# A minibinder for a cystatin-B-like protein

The target is a cystatin-B-like protein from Polypteridae.

Target sequence: MAEVHGGWTAIKPADSNVKAICKEVRPDVEKRVGKSFEEFTPLQYTSLQKKGIDYWIKVHVGGEDSLHMKAHHSFGTFGEGTKIIIVDAKKSADELVPK

Starting binder sequence: SLAGFSRPTLLLAFVASYNMLQYRRRQREQGNGAVTEEEEKEDKILTSLMKRLDVRLGDDDGDDEDNVISQDTQAKYSSYKSNRRFVRAFLRRQ

Modelled complex:
């Protein structure tokens, strides 16, 4: 298994939690990039436990195109929430590398 | 007081307290018993603790070693029982 630097988990296939995160943030991602995607399929991710959790997620958006997205899920006294930090347009062949 | 604890310890206390409260909430939602007076008092203490930890820890900025819970630490504190043990010991020391 490939391990990533800085306490990030090994790359894992998308699971139910990441699929739910992607569903939650999809409208914000589409607003940020300025278009609606017909395909928005999470493929794999890595995460970093801090006070909340940072997620770095690869999402297939059709053809050879994917997004690499960073989201932060917070648990603080203000309640739970997920916000998009980074959205990068990538090719599906591009390796997922957290930043 | 929180002044005598390392940042990694404070971070773990925050996450473990959250996980403990979430576990108890889920149990209540599933109808698994009434809340005891002791649990109600403890939950109020944990909620107050989390607010204090939230302020002391600040924003979740950066990937510095002191802002991250290692995979090894997460494995040690992955169950409700382990979280409860840690949090109760933490409360006695603060």
């Amino acid at each position: 298994m490939a391990e990533v630097h800085g306490g990030w988990t090994a790359i894992k296939p998308a699971d139910s939690n990441v699929k739910a995160i992607c569903k939650e943030v999809r409208p914000d991602v589409e607003k940020r990039v300025g278009k609606s995607f017909e395909e928005f399929t999470p493929l794999q991710y890595t995460s970093l436990q801090k006070k909340g959790i940072d997620y770095w997620i690869k999402v297939h958006v059709g053809g050879e195109d994917s997004l690499h997205m960073k989201a932060h899920h917070s648990f603080g006294t203000f309640g739970e929430g997920t916000k998009i930090i980074i959205v990068d347009a990538k090719k599906s062949a591009d390796e997922l590398v957290p930043k | 007081s929180l002044a005598g604890f390392s940042r990694p310890t404070l971070l773990l206390a925050f996450v473990a307290s959250y996980n403990m409260l979430q576990y108890r909430r889920r149990q209540r939602e599933q109808g698994n018993g009434a809340v005891t007076e002791e649990e109600e008092k403890e939950d109020k203490i944990l909620t107050s603790l989390m607010k204090r930890l939230d302020v002391r820890l600040g924003d979740d900025d950066g990937d510095d070693e002191d802002n991250v819970i290692s995979q090894d630490t997460q494995a040690k504190y992955s169950s409700y029982k382990s979280n409860r043990r840690f949090v109760r010991a933490f409360l006695r020391r603060q």

All structures and binding effects described here come from prediction rather than measurement.

## Y18F and D54E

Changing the binder by Y18F in helix 1 and D54E in helix 2 lowers predicted affinity relative to the start. The variant has no reliable placement on the target. Phenylalanine lacks the hydroxyl with which Y18 bonds to target E80, while glutamate lengthens the side chain that forms a salt bridge with target K51. Either could matter.

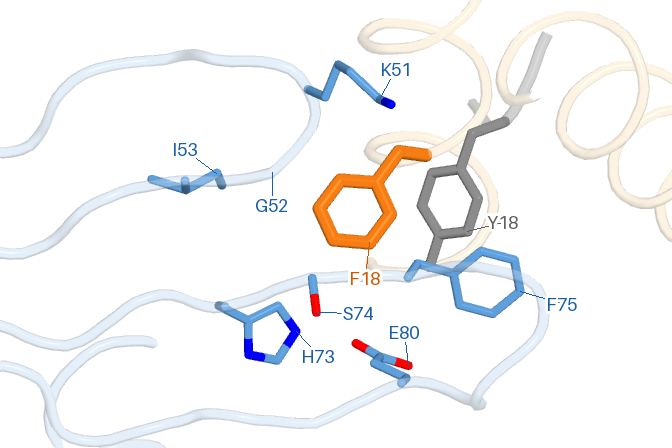
Y18F near target F75 and E80, with the old side chain gray, the new one orange and target residues blue. These views use one predicted model apiece and draw its polar contacts as dashes; the description keeps to bonds found in a majority of the models.

## V15D and D63V

V15D in helix 1 with D63V in the loop after helix 2 is disfavored by the calculation. The previously marginal position 15 now bonds to target Q49 and touches F75. However, valine cannot keep the salt bridge to target K50, and binder D60 loses contacts with target K50 and K51, which may outweigh the gains.

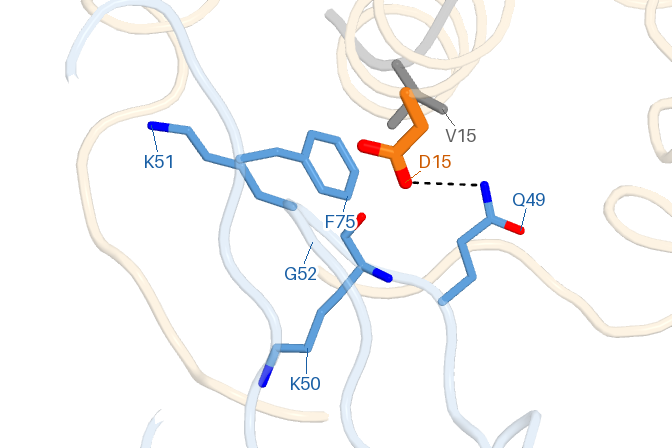
V15D beside target Q49 and F75.

## G58E, V68F and Q74E

Combining G58E and V68F in the loop with Q74E in helix 3 gives a poorer predicted binder. E58 trades glycine's backbone hydrogen bond to target K51 for a salt bridge, F68 reaches beyond target L48 to G6 and G7, and E74 stays against target Q49. Binder D60 again loses contacts, a possible cost of replacing the flexible glycine nearby.

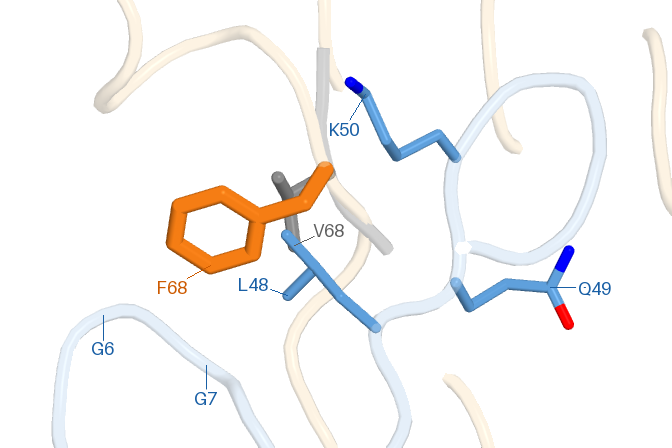
V68F beside target G6, G7 and L48.

## D54Y and I69L

With D54Y and the loop change I69L, predicted affinity falls sharply, and no dependable complex emerges. Tyrosine removes the charge that pairs with target K51. Leucine reshapes a residue that meets target Q49 through both packing and a backbone hydrogen bond.

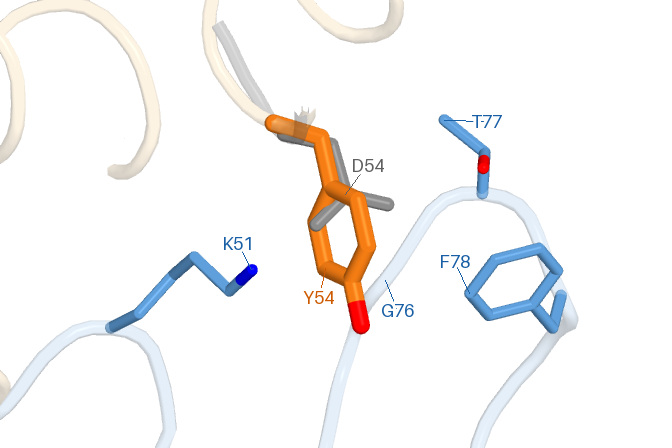
D54Y laid onto the earlier pose, near target K51 and T77.

## D54A and I69M

D54A with I69M is predicted to be strongly deleterious. The binding mode is again uncertain. Alanine is small, so crowding by tyrosine is unlikely to be the whole story: losing the salt bridge, or isoleucine's branched shape, could explain both variants.

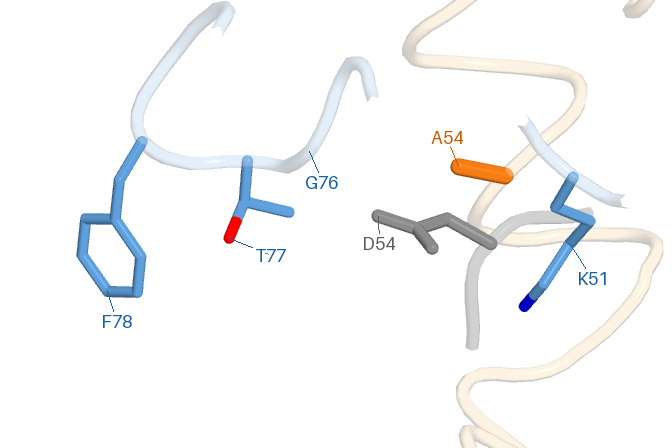
D54A near target K51 and T77.

## Q22V and D54S

The calculation strongly disfavors Q22V in helix 1 with D54S, finding no convincing pose. Binder Q22 has no stable target contact to lose, which points toward position 54. Serine is polar but cannot supply aspartate's charge to target K51.

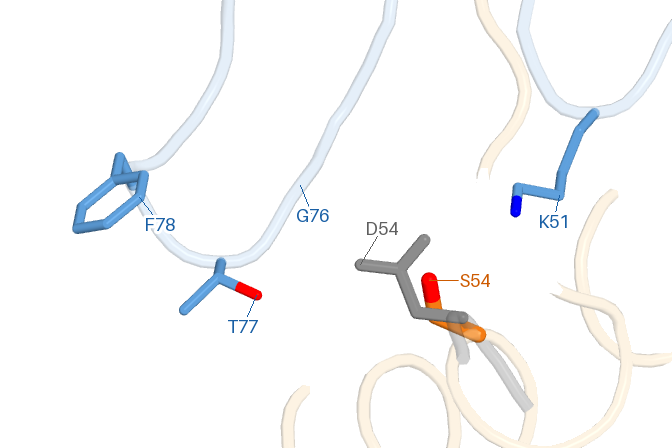
D54S near target K51 and T77.

## K51I and N67D

The modelled interface deteriorates with K51I in the binder's helix 2 and N67D in its loop. Isoleucine still rests against target T77, and position 67 remains peripheral. Binder D63 loses its hold on target L48 and K50, perhaps because the added negative charge disturbs an already acidic loop.

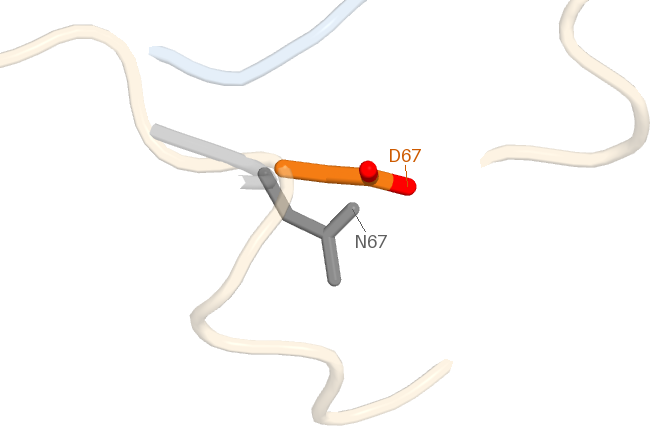
N67D, with no target residue close enough to draw.

## L11A and Q74N

L11A in helix 1 with Q74N makes a much poorer predicted binder, whose position cannot be assigned reliably. Both side chains shrink, plausibly withdrawing support from target K50 and K51 at position 11 and from target Q49 at position 74.

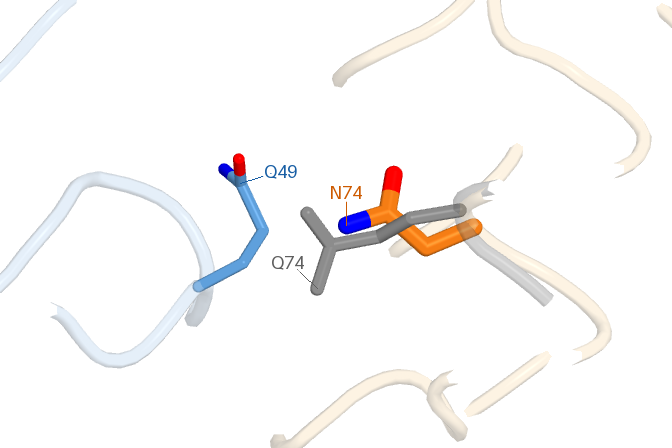
Q74N laid onto the earlier pose, near target Q49.

## K51T and Q74L

Predicted affinity drops steeply for K51T with Q74L. The original residues lie against target T77 and Q49, respectively. Without a trustworthy pose for the variant, contacts cannot show which change is responsible.

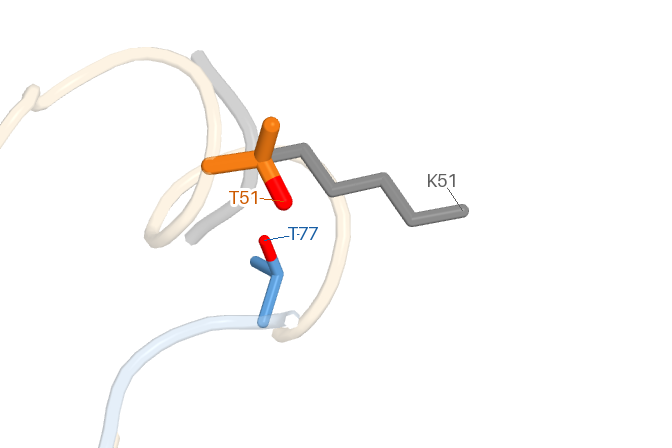
K51T laid onto the earlier pose, near target T77.

## F14L, L57E and D60S

F14L in helix 1, L57E in helix 2 and D60S in the loop are together strongly disfavored by the calculation. No credible arrangement remains. Binder F14 and L57 normally flank target K51, whose long hydrocarbon stem suits nonpolar neighbors, while D60 bonds to target H72 and the backbone of K51 and G52. All three changes may therefore weaken the same site.

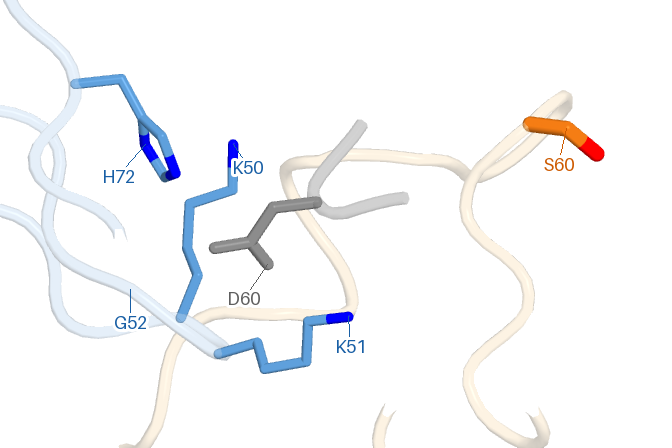
D60S laid onto the earlier pose, near target K50, K51, G52 and H72.

## Y18M, K51N and D61E

Y18M, K51N and the loop change D61E raise predicted affinity, and all three are carried forward as the best design so far. M18 keeps contact with target F75 while giving up the bond to E80. N51 forms a hydrogen bond with target T77, and E61 makes no lasting contact. Flexible methionine may suit the aromatic ring, and an amide the threonine, but neither effect is isolated.

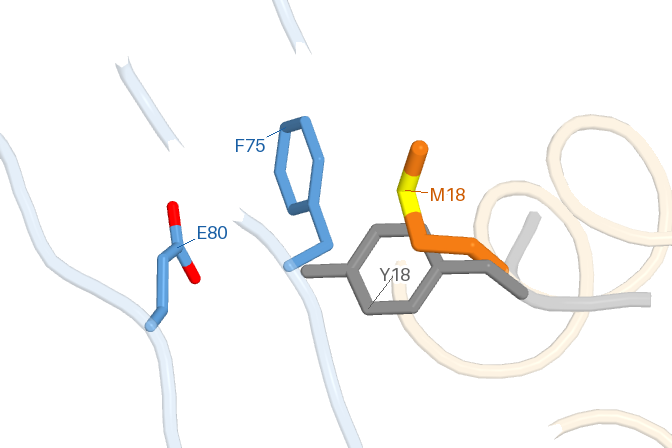
Y18M beside target F75 and E80.

## N51Q and I69W

Against this new baseline, N51Q with I69W is predicted to be deleterious. The longer glutamine touches target T77 without the hydrogen bond. Tryptophan preserves the interactions with target Q49, but binder D60 loses contacts with target K50 and K51, suggesting that the added bulk shifts the loop.

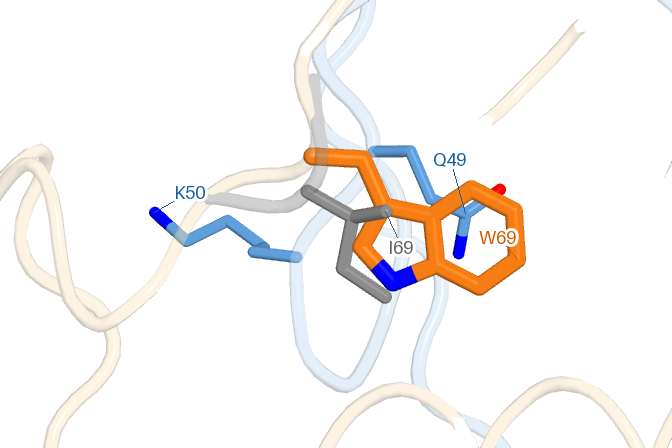
I69W beside target Q49 and K50.

## F14D and D63I

F14D with D63I causes a large fall in predicted affinity and leaves the complex unresolved. Binder D63 has no steady contact in the best design so far, whereas F14 lies against target K51 and F75. Replacing that ring with a small charged group is the likelier cause.

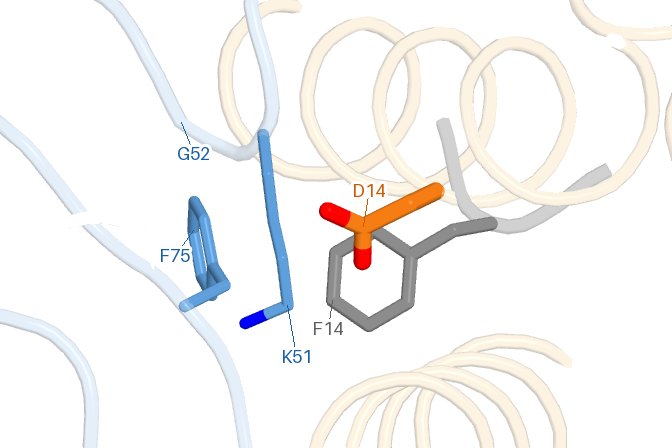
F14D near target K51 and F75.

## E61D and Q74L

The calculation favors E61D with Q74L, and both enter the best design so far. Position 61 returns to aspartate, still without a steady contact, and L74 lies against target Q49 as glutamine did. Leucine may offer a better nonpolar surface, though the contacts leave the gain unexplained. Its earlier result with K51T evidently depended on context.

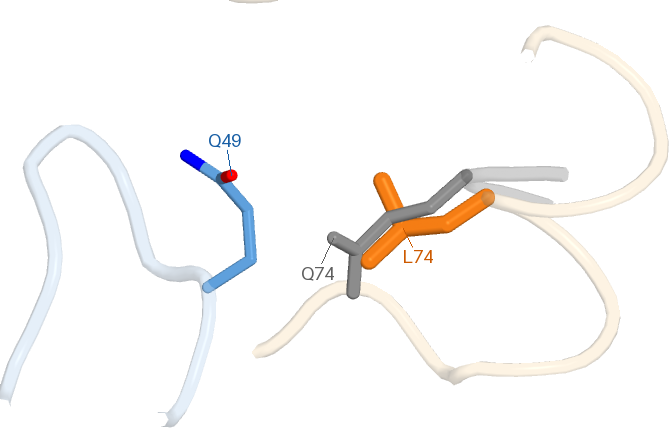
Q74L beside target Q49.

## F14R, M18Y and T47I

Predicted affinity falls when F14R and M18Y are combined with T47I in helix 2. R14 adds hydrogen bonds to the backbone of target K51 and F75, Y18 regains target E80, and I47 reaches target T77. Meanwhile, binder D54 loses a bond to T77 and binder L57 leaves target K51, so the new contacts may come at the expense of established ones.

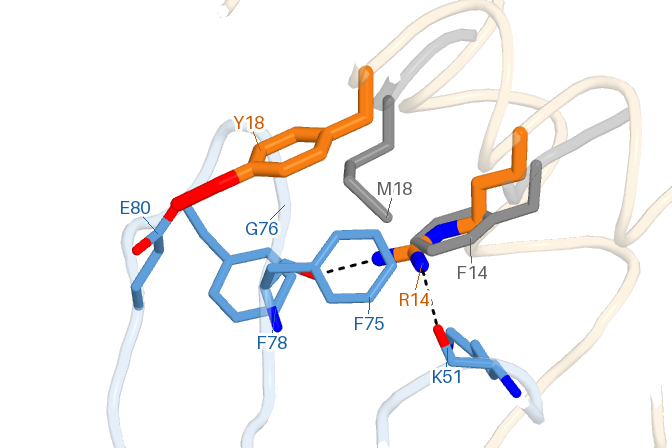
F14R and M18Y near target K51, F75 and E80.

## M18Y and T47I

M18Y and T47I alone are predicted to be strongly deleterious compared with the best design so far. The binder adopts a different pose, with Y18 only grazing target F75 and the formerly uninvolved position 47 against target G76. The milder loss in the preceding variant suggests that R14 partly compensates for this pair.

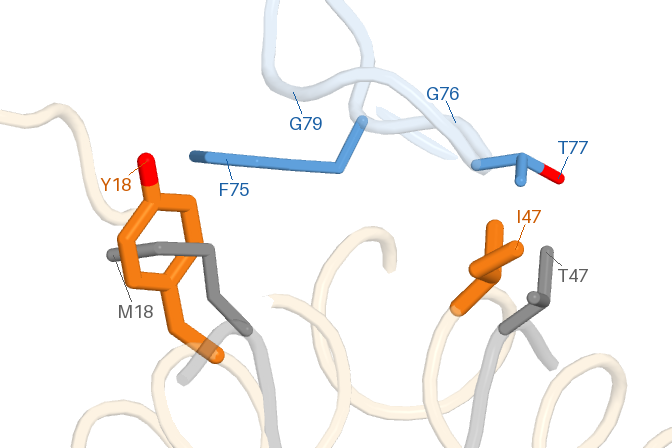
M18Y and T47I near target F75 and G76, with the old binder laid onto the new pose.

## A16L and V68Y

A16L in helix 1 with V68Y yields a better predicted binder, which becomes the best design so far. Position 16 makes no steady target contact before or after. Y68 keeps valine's contact with target L48, extends over G6 and G7, and bonds to the G6 backbone. Glycines leave backbone accessible to a ring and its hydroxyl, making tyrosine the likelier contributor, although L16 could act indirectly.

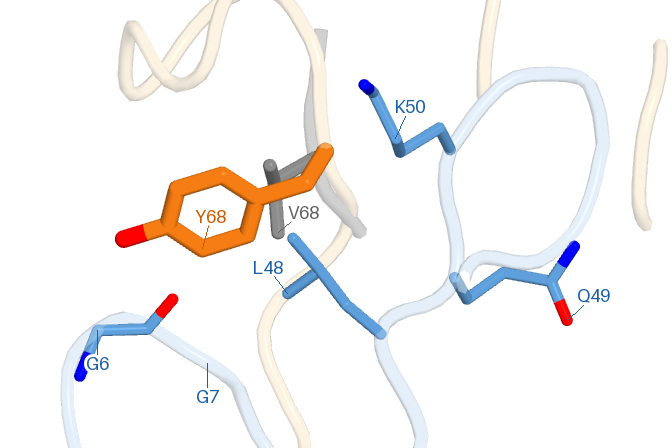
V68Y beside target G6, G7 and L48.

## Q22V and Q71Y

The modelled interface deteriorates with Q22V and the helix 3 change Q71Y. V22 gives up only a faint contact with target F75. Y71 still touches target T9 but loses glutamine's bond to the G7 backbone, and binder G62 loses its bond to target K50. These polar losses may explain the decline.

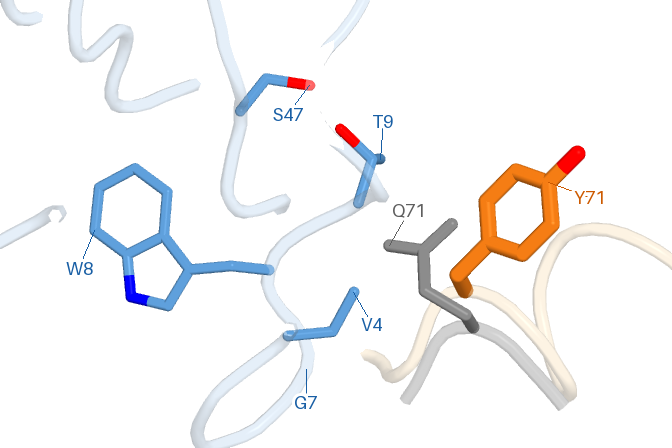
Q71Y beside target G7 and T9.

## V15R and Y68E

V15R with Y68E is heavily disfavored by the calculation. R15 replaces valine's packing against target Q49 with a hydrogen bond and reaches target I53. E68 retains only target L48, abandoning G6 and G7. This fits a useful role for tyrosine, though arginine may share responsibility.

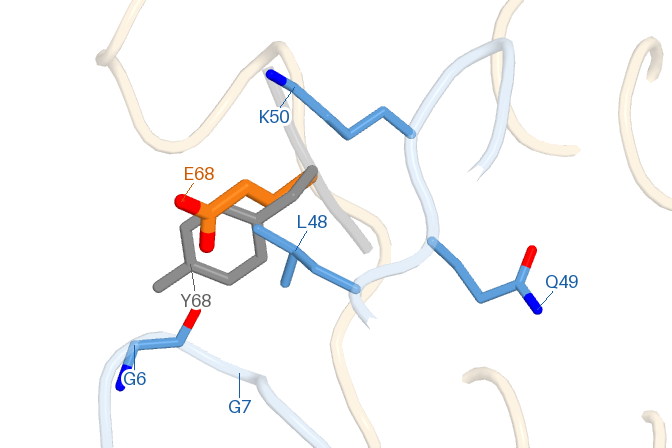
Y68E near target G6, G7 and L48.

## What the target wants from a binder

The best design overall carries A16L, Y18M, K51N, V68Y and Q74L. It is a far better predicted binder than the start, with a confidently modelled interface.

Final sequence: SLAGFSRPTLLLAFVLSMNMLQYRRRQREQGNGAVTEEEEKEDKILTSLMNRLDVRLGDDDGDDEDNYISQDTLAKYSSYKSNRRFVRAFLRRQ

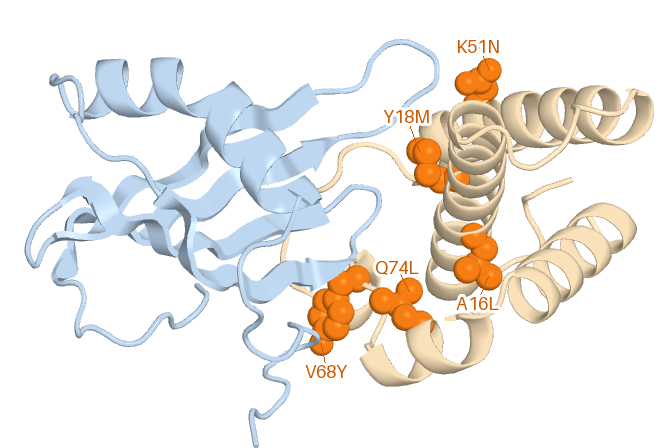
The final complex, with the target pale blue, the binder pale orange and side chains that differ from the start as orange spheres.

The predictions favor surrounding target K51 with nonpolar binder residues L11, F14 and L57, and pairing its charge with binder D54. In the binder's loop, they favor keeping G58 and G62 for backbone hydrogen bonds, D60 against target K50, K51, G52 and H72, and D63 opposite target K50.

Around this core, the favored design places nonpolar V15, I69 and L74 against target Q49, flexible M18 against target F75, and the short amide of N51 against target T77. Binder Y68 and Q71 supply hydrogen bonds to the backbone of target G6 and G7.

The calculations argue against replacing binder D54 or I69, shrinking L11 or F14, putting a charge at position 15, and adding contacts that displace D60. Because every variant combines changes, these preferences for individual positions remain inferences.